# A minibinder for a bacterial GntR family transcriptional regulator

Target sequence: MAALDSKSVQEIVEIRAALETLALTFAAPRLNAACFERIERALVAGDQAQTMTEWEQANRTFHRELVAPCAMPRLLSMLDDLQLANSRIIFSATRSAGWRPGSSLAHWKIFDALKKREFGKATTLLQAHIRGLERATGTGEADH

Starting binder: SMKRLIQRLKDDKGNEYELETYLEDDKIYVIFRNLNSGKEKSKEYDIEKDAEDIVYDVRKLMISQIGNLSLKTSYKIFKIANGLLDFIESLEQ

A model of the two together, with the target as the first chain:
């Protein structure tokens, strides 16, 4: 129901960047082979997505699977709420600017850093990726 | 002299592929070959085109030609795409 404006979008992006990178810091040392398989499946689903809905679902799954092992249920609940808000931003931008998926290389670079156990690099890449999502999703129109 | 990047991958079915990329006359040429069948697909891009848009398009080309992707093959495609991005950016500085 709420209208999307540039301040609301920026607030969501900055809160996501802070909270997701915090969650990844705790999750990354706990990622095992099964976790990496689930993350990689989301990456492949995103690469093969034929619609914005398919792409956004893969995107949400990727972000959720990255941080799922953080063992911080309140943080995960907050991130779920922020992801719902983020989805609304993406779909709103798609209606006004047309569908354009974000760069899938950003997601893969985060995954690759995690596989190599370069956790500082992974969190830096994640933060930059979240802050760049508004441009990749076409939210720049909403930002002026 | 012409700058050229050749990258190869093998999928889970044993098919071998080659991605050849080179710059000629301000155009970036990309050729994706199945080395077992001899089938190939090519694309060309203006060198001023955004590098990430080129890589996105080439990545979709590779995915379309390989078909059903295993997780291992998808990771190899990422490594090739990342190498392509580095190569194209080195041409544009």
């Amino acid at each position: 129901m709420a209208a999307l404006d540039s301040k609301s979008v920026q607030e969501i992006v900055e809160i996501r960047a802070a909270l997701e990178t915090l969650a990844l810091t705790f999750a990354a040392p706990r990622l095992n082979a099964a976790c990496f398989e689930r993350i990689e499946r989301a990456l492949v689903a995103g690469d093969q997505a034929q619609t914005m809905t398919e792409w956004e679902q893969a995107n949400r799954t990727f972000h959720r699977e990255l941080v799922a092992p953080c063992a911080m249920p309140r943080l995960l609940s907050m991130l779920d709420d922020l992801q719902l808000a983020n989805s609304r931003i993406i779909f709103s931008a798609t209606r006004s600017a047309g569908w354009r998926p974000g760069s899938s290389l950003a997601h893969w670079k985060i995954f690759d850093a995690l596989k190599k156990r370069e956790f500082g690099k992974a969190t830096t890449l994640l933060q930059a990726h979240i802050r760049g999502l508004e441009r990749a999703t076409g939210t720049g129109e909403a930002d002026h | 002299s012409m700058k050229r990047l050749i990258q190869r991958l093998k999928d889970d079915k044993g098919n071998e592929y080659e991605l050849e990329t080179y710059l000629e006359d301000d155009k970036i040429y990309v050729i994706f070959r199945n080395l077992n069948s001899g089938k190939e697909k090519s694309k060309e891009y203006d060198i001023e085109k955004d590098a990430e848009d080129i890589v996105y398009d080439v990545r979709k080309l590779m995915i379309s030609q390989i078909g059903n992707l295993s997780l291992k093959t998808s990771y190899k495609i990422f490594k090739i795409a990342n190498g392509l991005l580095d190569f194209i950016e080195s041409l544009e500085q």

Every structure and change in binding described here is computed, not measured.

## Helix 2 and its neighbours

The first mutant is Asn68→Gly + Leu71→Glu + Tyr75→Phe. Binder Asn68 has no lasting contact, Leu71 rests against target Glu40 and Arg41, and Tyr75 lies on target Trp108 and Phe111 while hydrogen-bonding to Asp112. The mutant is predicted to bind more weakly than the start. Glu71 sits near the target's equally negative Glu40, and Phe75, lacking the hydroxyl, keeps only Trp108. Either could hurt.

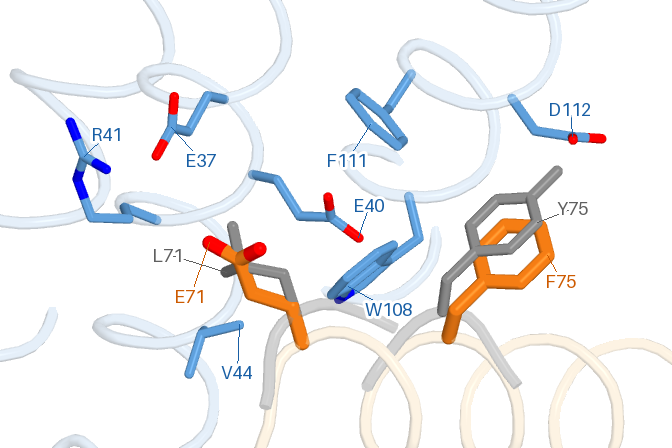
Leu71→Glu + Tyr75→Phe near target Glu40, Trp108 and Asp112, with old side chains gray, new ones orange and target residues blue. Here and below, any dashes link polar atoms that lie close in one sampled model; a bond that most other predictions lack is treated as absent in the text.

Arg59→Leu + Tyr75→Glu replaces that tyrosine and an arginine salt-bridged to target Asp47. Predicted binding is much weaker, with no reliable placement of the binder. Swapping a ring for a carboxylate beside target Asp112 is a plausible cause, though Leu59 may contribute.

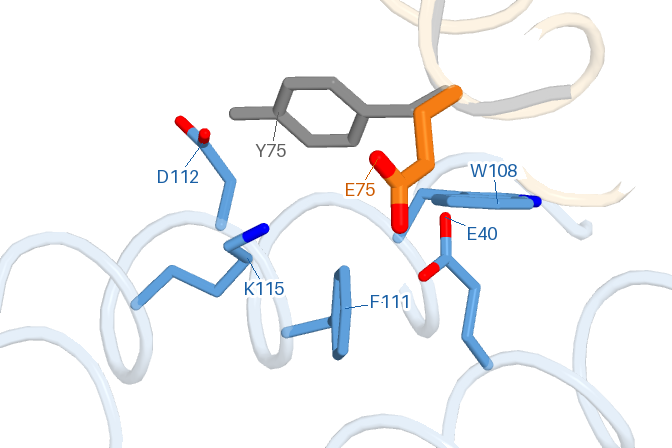
Tyr75→Glu overlaid on the earlier pose, near target Trp108, Phe111 and Asp112.

Tyr56→Glu + Leu71→Arg changes the binder's contact with target Pro101 and the leucine beside target Glu40 and Arg41. This mutant is predicted to bind more tightly and becomes the running best. Arg71 forms salt bridges with target Glu37 and Glu40 and lies against Val44, while Glu56 only grazes target Pro101, Ser104 and Leu105. Charge pairing probably helps, but neither edit is tested alone.

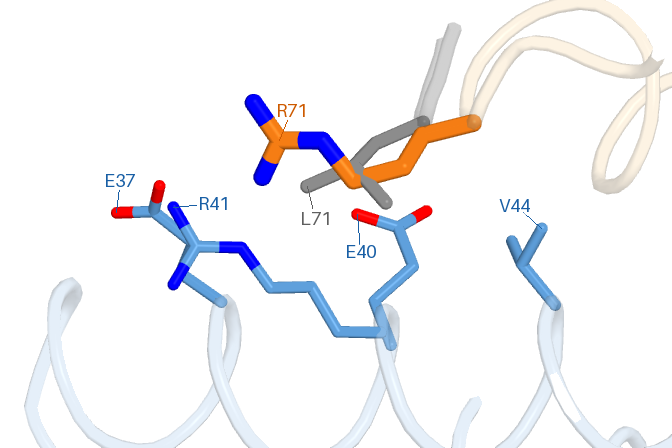
Leu71→Arg among target Glu37, Glu40, Arg41 and Val44.

Glu56→Val + Tyr75→Val + Asn82→Gln alters that glutamate, the tyrosine on target Trp108, Phe111 and Asp112, and an asparagine brushing target Lys109. Binding is predicted to weaken sharply. Val56 meets target Leu105, Gln82 makes no lasting contact, and Val75 retains only Trp108. Valine seems too short to cover the tyrosine's site and cannot replace its hydrogen bond.

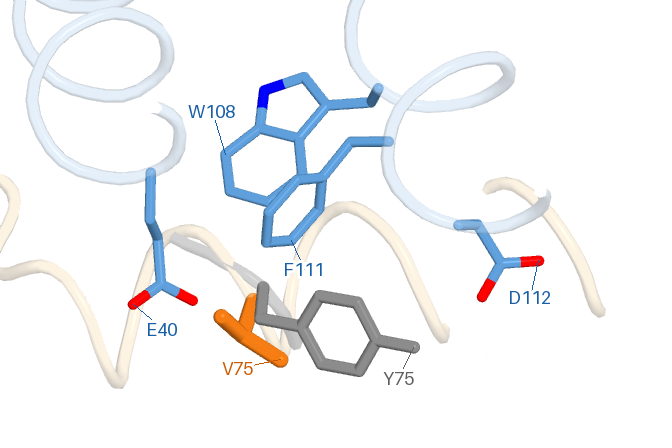
Tyr75→Val beside target Trp108, Phe111 and Asp112.

In Asp53→Glu + Glu56→Met + Arg71→Ser, the outgoing Asp53 pairs with target Arg100, Glu56 skims the region around target Pro101, and Arg71 pairs with target Glu37 and Glu40. The prediction is weaker binding. Glu53 loses its partner, Met56 makes only glancing contacts, and Ser71 touches just target Glu40. The lost salt bridges are the likely cost.

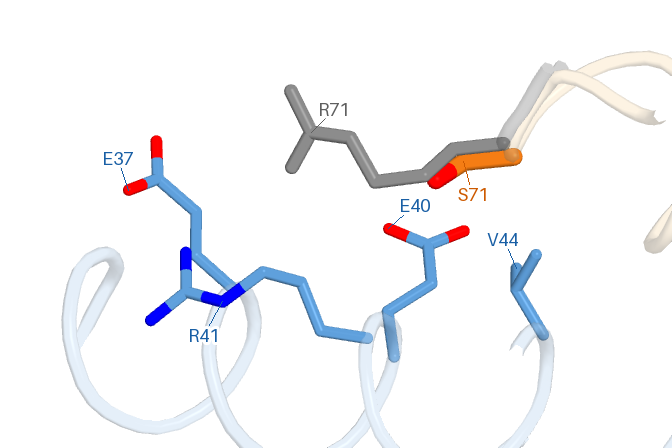
Arg71→Ser near target Glu37, Glu40 and Val44.

Leu69→Ile + Phe78→Asp + Leu85→Val involves a leucine on target Gln48, a phenylalanine nestled among target Leu105, Trp108, Lys109 and Asp112, and a leucine grazing Leu105 and Lys109. The mutant is predicted to bind much more weakly and has no dependable pose. Asp78 is the main suspect, since it substitutes a small acid for a broad nonpolar ring beside target Asp112.

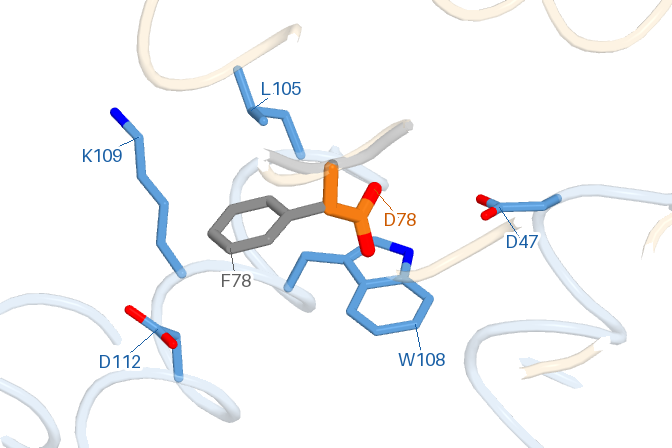
Phe78→Asp overlaid on the earlier pose, among target Leu105, Trp108, Lys109 and Asp112.

Asn68→Ser + Ser74→Ile + Asn82→Glu changes a serine against target Trp108 and two asparagines that brush target Gln48 and Lys109. Predicted binding weakens. Ile74 adds contacts with target Val44, Asp47 and Gln48, but binder Leu69 leaves Gln48 and Arg71 loses packing against target Glu37 and Glu40. The larger side chain may wedge the surfaces apart, and Glu82 brings negative charge near target Asp112.

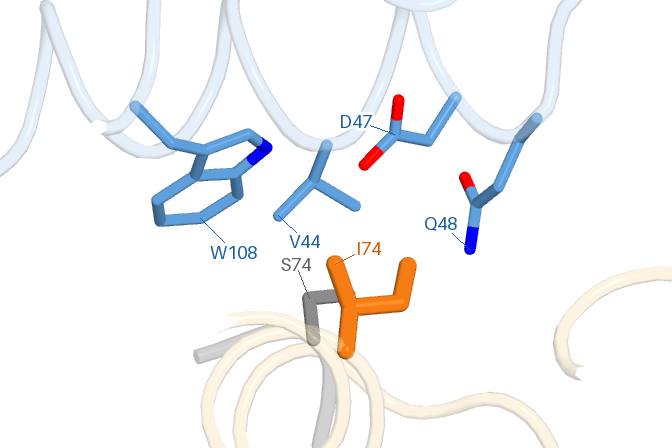
Ser74→Ile among target Val44, Asp47, Gln48 and Trp108.

Leu69→Ile + Tyr75→Asn revisits the leucine on target Gln48 and the tyrosine spanning target Trp108, Phe111 and Asp112. It is predicted to bind more weakly. Ile69 gains a backbone hydrogen bond with Gln48. Asn75 keeps Trp108 and hydrogen-bonds to target Glu40, but gives up Phe111 and Asp112, while binder Arg71 loses packing on target Glu37. The new bonds apparently fail to offset those losses.

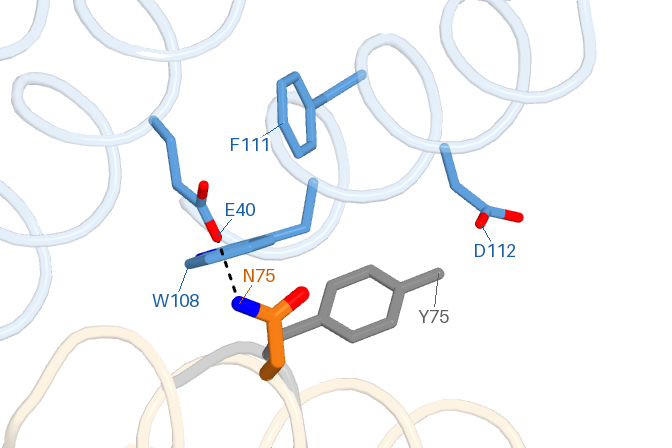
Tyr75→Asn near target Glu40, Trp108, Phe111 and Asp112.

Glu56→Tyr + Arg71→Glu restores the starting residue beside target Pro101 and reverses the charge facing target Glu37 and Glu40. Binding is predicted to be weaker. Tyr56 lies on target Arg100 and Pro101, while Glu71 touches target Glu40 and Val44 without either salt bridge. Repulsion from Glu40 is a likely factor.

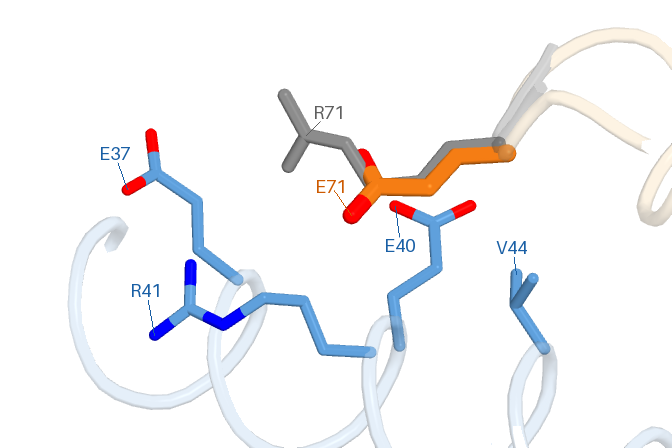
Arg71→Glu facing target Glu37, Glu40 and Val44.

## Both helices around target Leu105 and Trp108

Val55→Ala + Ser74→Ala changes binder residues resting on target Leu105 and Trp108, respectively. The pair is predicted to bind more tightly and is carried forward as the running best. Ala55 only skims Leu105, and Ala74 stays against Trp108. Smaller side chains may let the helices settle closer: in this design, binder Glu56 hydrogen-bonds to the backbone of target Ser104 and Leu105.

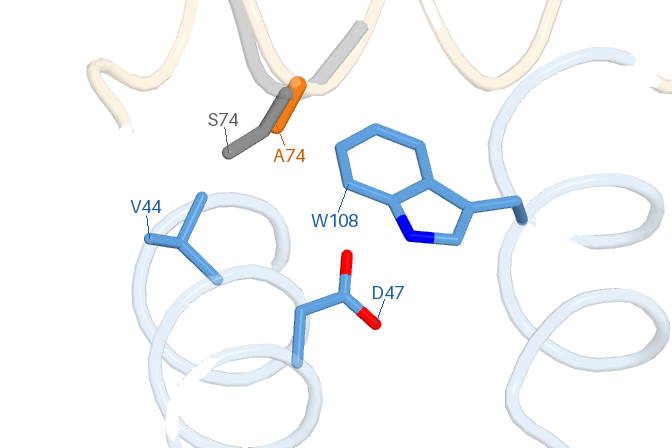
Ser74→Ala near target Val44, Asp47 and Trp108.

In Glu52→Gln + Ser70→Asn + Ala81→Leu, the original glutamate forms a salt bridge with target Lys109, while the serine and alanine lightly touch target Val44 and Leu105. Much weaker binding is predicted. Gln52 merely brushes Leu105, Asn70 still grazes Val44, and Leu81 presses on Leu105. The lost charge pair or added bulk may outweigh new contacts from binder Arg59 to the target Asp47 backbone and from Leu69 to Val44.

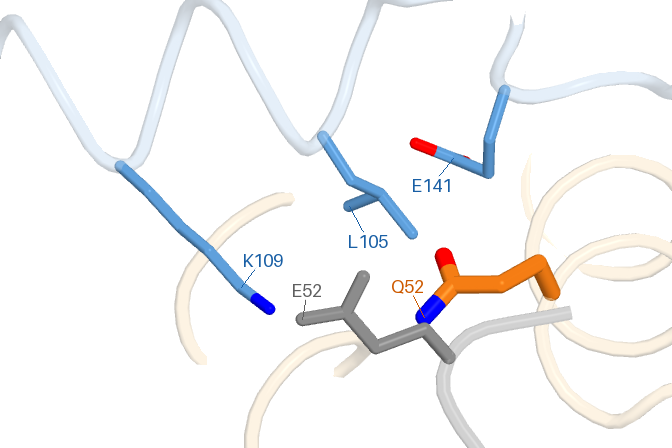
Glu52→Gln near target Leu105 and Lys109.

Ala55→Leu + Glu56→Tyr + Phe78→Val replaces the alanine near target Leu105, the glutamate bonded to the target backbone, and the ring among target Leu105, Trp108, Lys109 and Asp112. Predicted binding falls steeply, leaving no trustworthy pose. Crowding at 55, lost hydrogen bonds at 56 and a cavity at 78 are all possible causes.

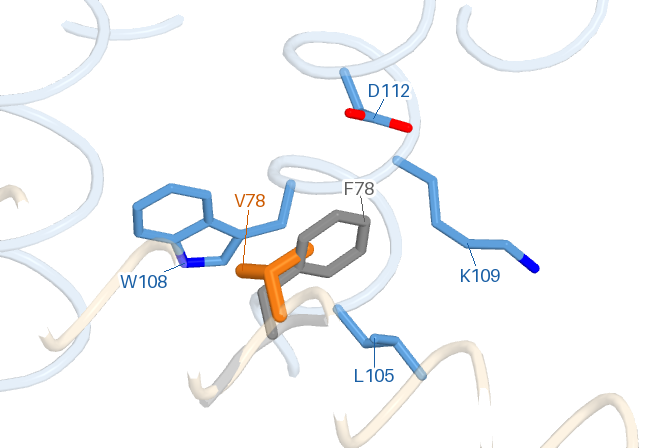
Phe78→Val overlaid on the earlier pose, among target Leu105, Trp108, Lys109 and Asp112.

## Outside the contact surface

Tyr45→Phe + Glu92→Gln edits binder strand 4 and the end of helix 2, where neither residue has a steady target contact. Predicted binding is about the same, and the running best stands. The replacements also stay clear of the target, which probably explains the indifference.

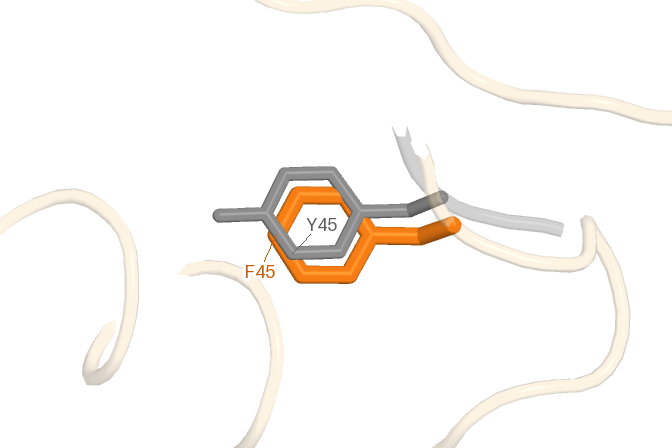
Tyr45→Phe, with no target residue close enough to be drawn.

## Helix 1 and the flank of helix 2

Glu56→Arg + Asn82→Tyr exchanges the glutamate holding the backbone of target Ser104 and Leu105, and the asparagine grazing target Lys109. The mutant is predicted to bind far more weakly. Arg56 keeps a contact with target Ser103 but loses the hydrogen bonds, plausibly because arginine cannot accept them from backbone amides. Tyr82 meets Lys109 and binder Lys79 pairs with target Asp112, yet binder Arg59 and Arg71 slip off target Ser104 and Val44.

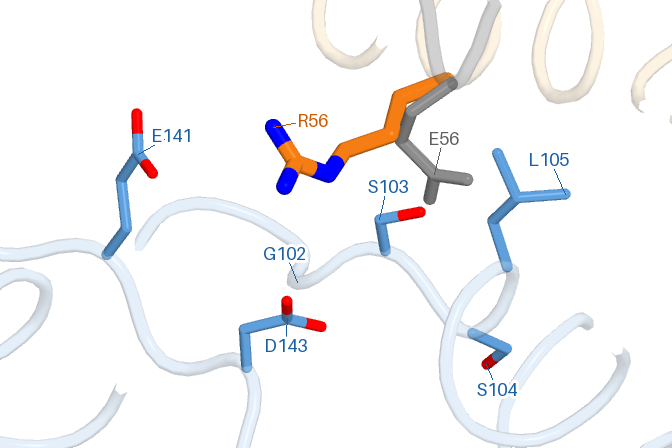
Glu56→Arg beside target Ser103, Ser104 and Leu105.

Arg59→His + Ile63→Val + Phe87→Trp changes an arginine that pairs with target Asp47 and touches Ser104, an isoleucine on Asp47, and a phenylalanine without a lasting contact. Tighter binding is predicted, making this the running best. His59 lightly touches target Asp47, Ser104 and Trp108, Val63 stays on Asp47, and Trp87 remains off the interface. These contacts do not explain the gain, but the Asp47 salt bridge appears dispensable.

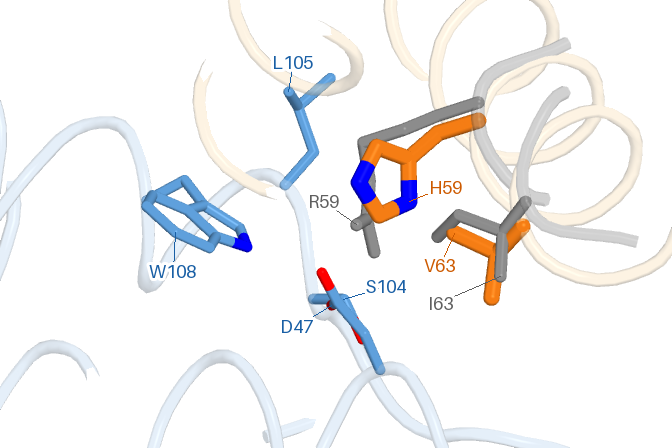
Arg59→His + Ile63→Val near target Asp47, Ser104 and Trp108.

Ala55→Phe + Val63→His + Lys79→Tyr replaces compact residues beside target Leu105 and Asp47, and a lysine near the like-charged target Lys116. Predicted binding is much weaker, and the binder finds no convincing position. Crowding by the rings at 55 or 63 may overwhelm any relief of repulsion at 79.

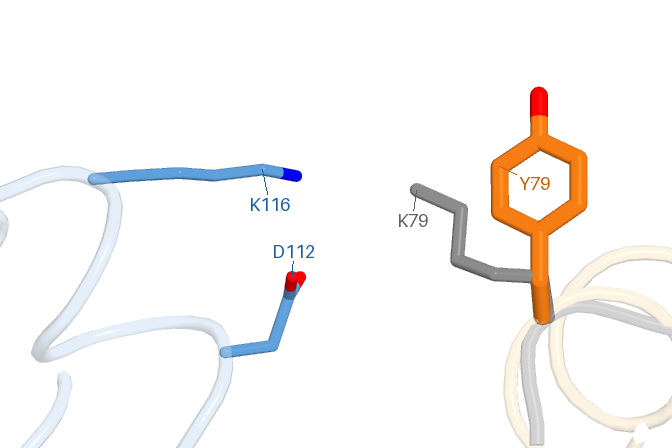
Lys79→Tyr overlaid on the earlier pose, near target Asp112 and Lys116.

## What the target wants

The best design carries Val55→Ala + Tyr56→Glu + Arg59→His + Ile63→Val + Leu71→Arg + Ser74→Ala + Phe87→Trp. It is predicted to bind much more tightly than the start, with a confidently modelled interface.

Final binder: SMKRLIQRLKDDKGNEYELETYLEDDKIYVIFRNLNSGKEKSKEYDIEKDAEDIAEDVHKLMVSQIGNLSRKTAYKIFKIANGLLDWIESLEQ

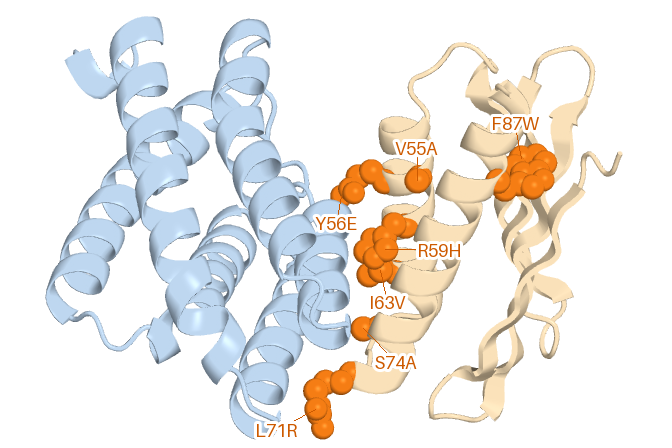
The whole final complex, with the target pale blue, the binder pale orange and side chains that differ from the start as orange spheres.

Because every mutant combines edits, these preferences are inferences. The predictions favor two aromatic anchors on the target's Trp108 helix: binder Tyr75, whose hydroxyl can bond to target Asp112, and Phe78, which spans target Leu105 to Asp112.

Around them, the predictions favor binder Arg71 facing target Glu37 and Glu40, Glu52 opposite target Lys109, and Glu56 as a hydrogen-bond acceptor for the backbone of target Ser104 and Leu105. Alanine appears to suit binder positions 55 and 74, with modest nonpolar residues at 63 and 69 against target Asp47 and Gln48.

They disfavor shrinking either aromatic anchor, placing acids near target Glu40 or Asp112, and adding bulk at binder positions 55 or 74, even when that bulk creates new contacts.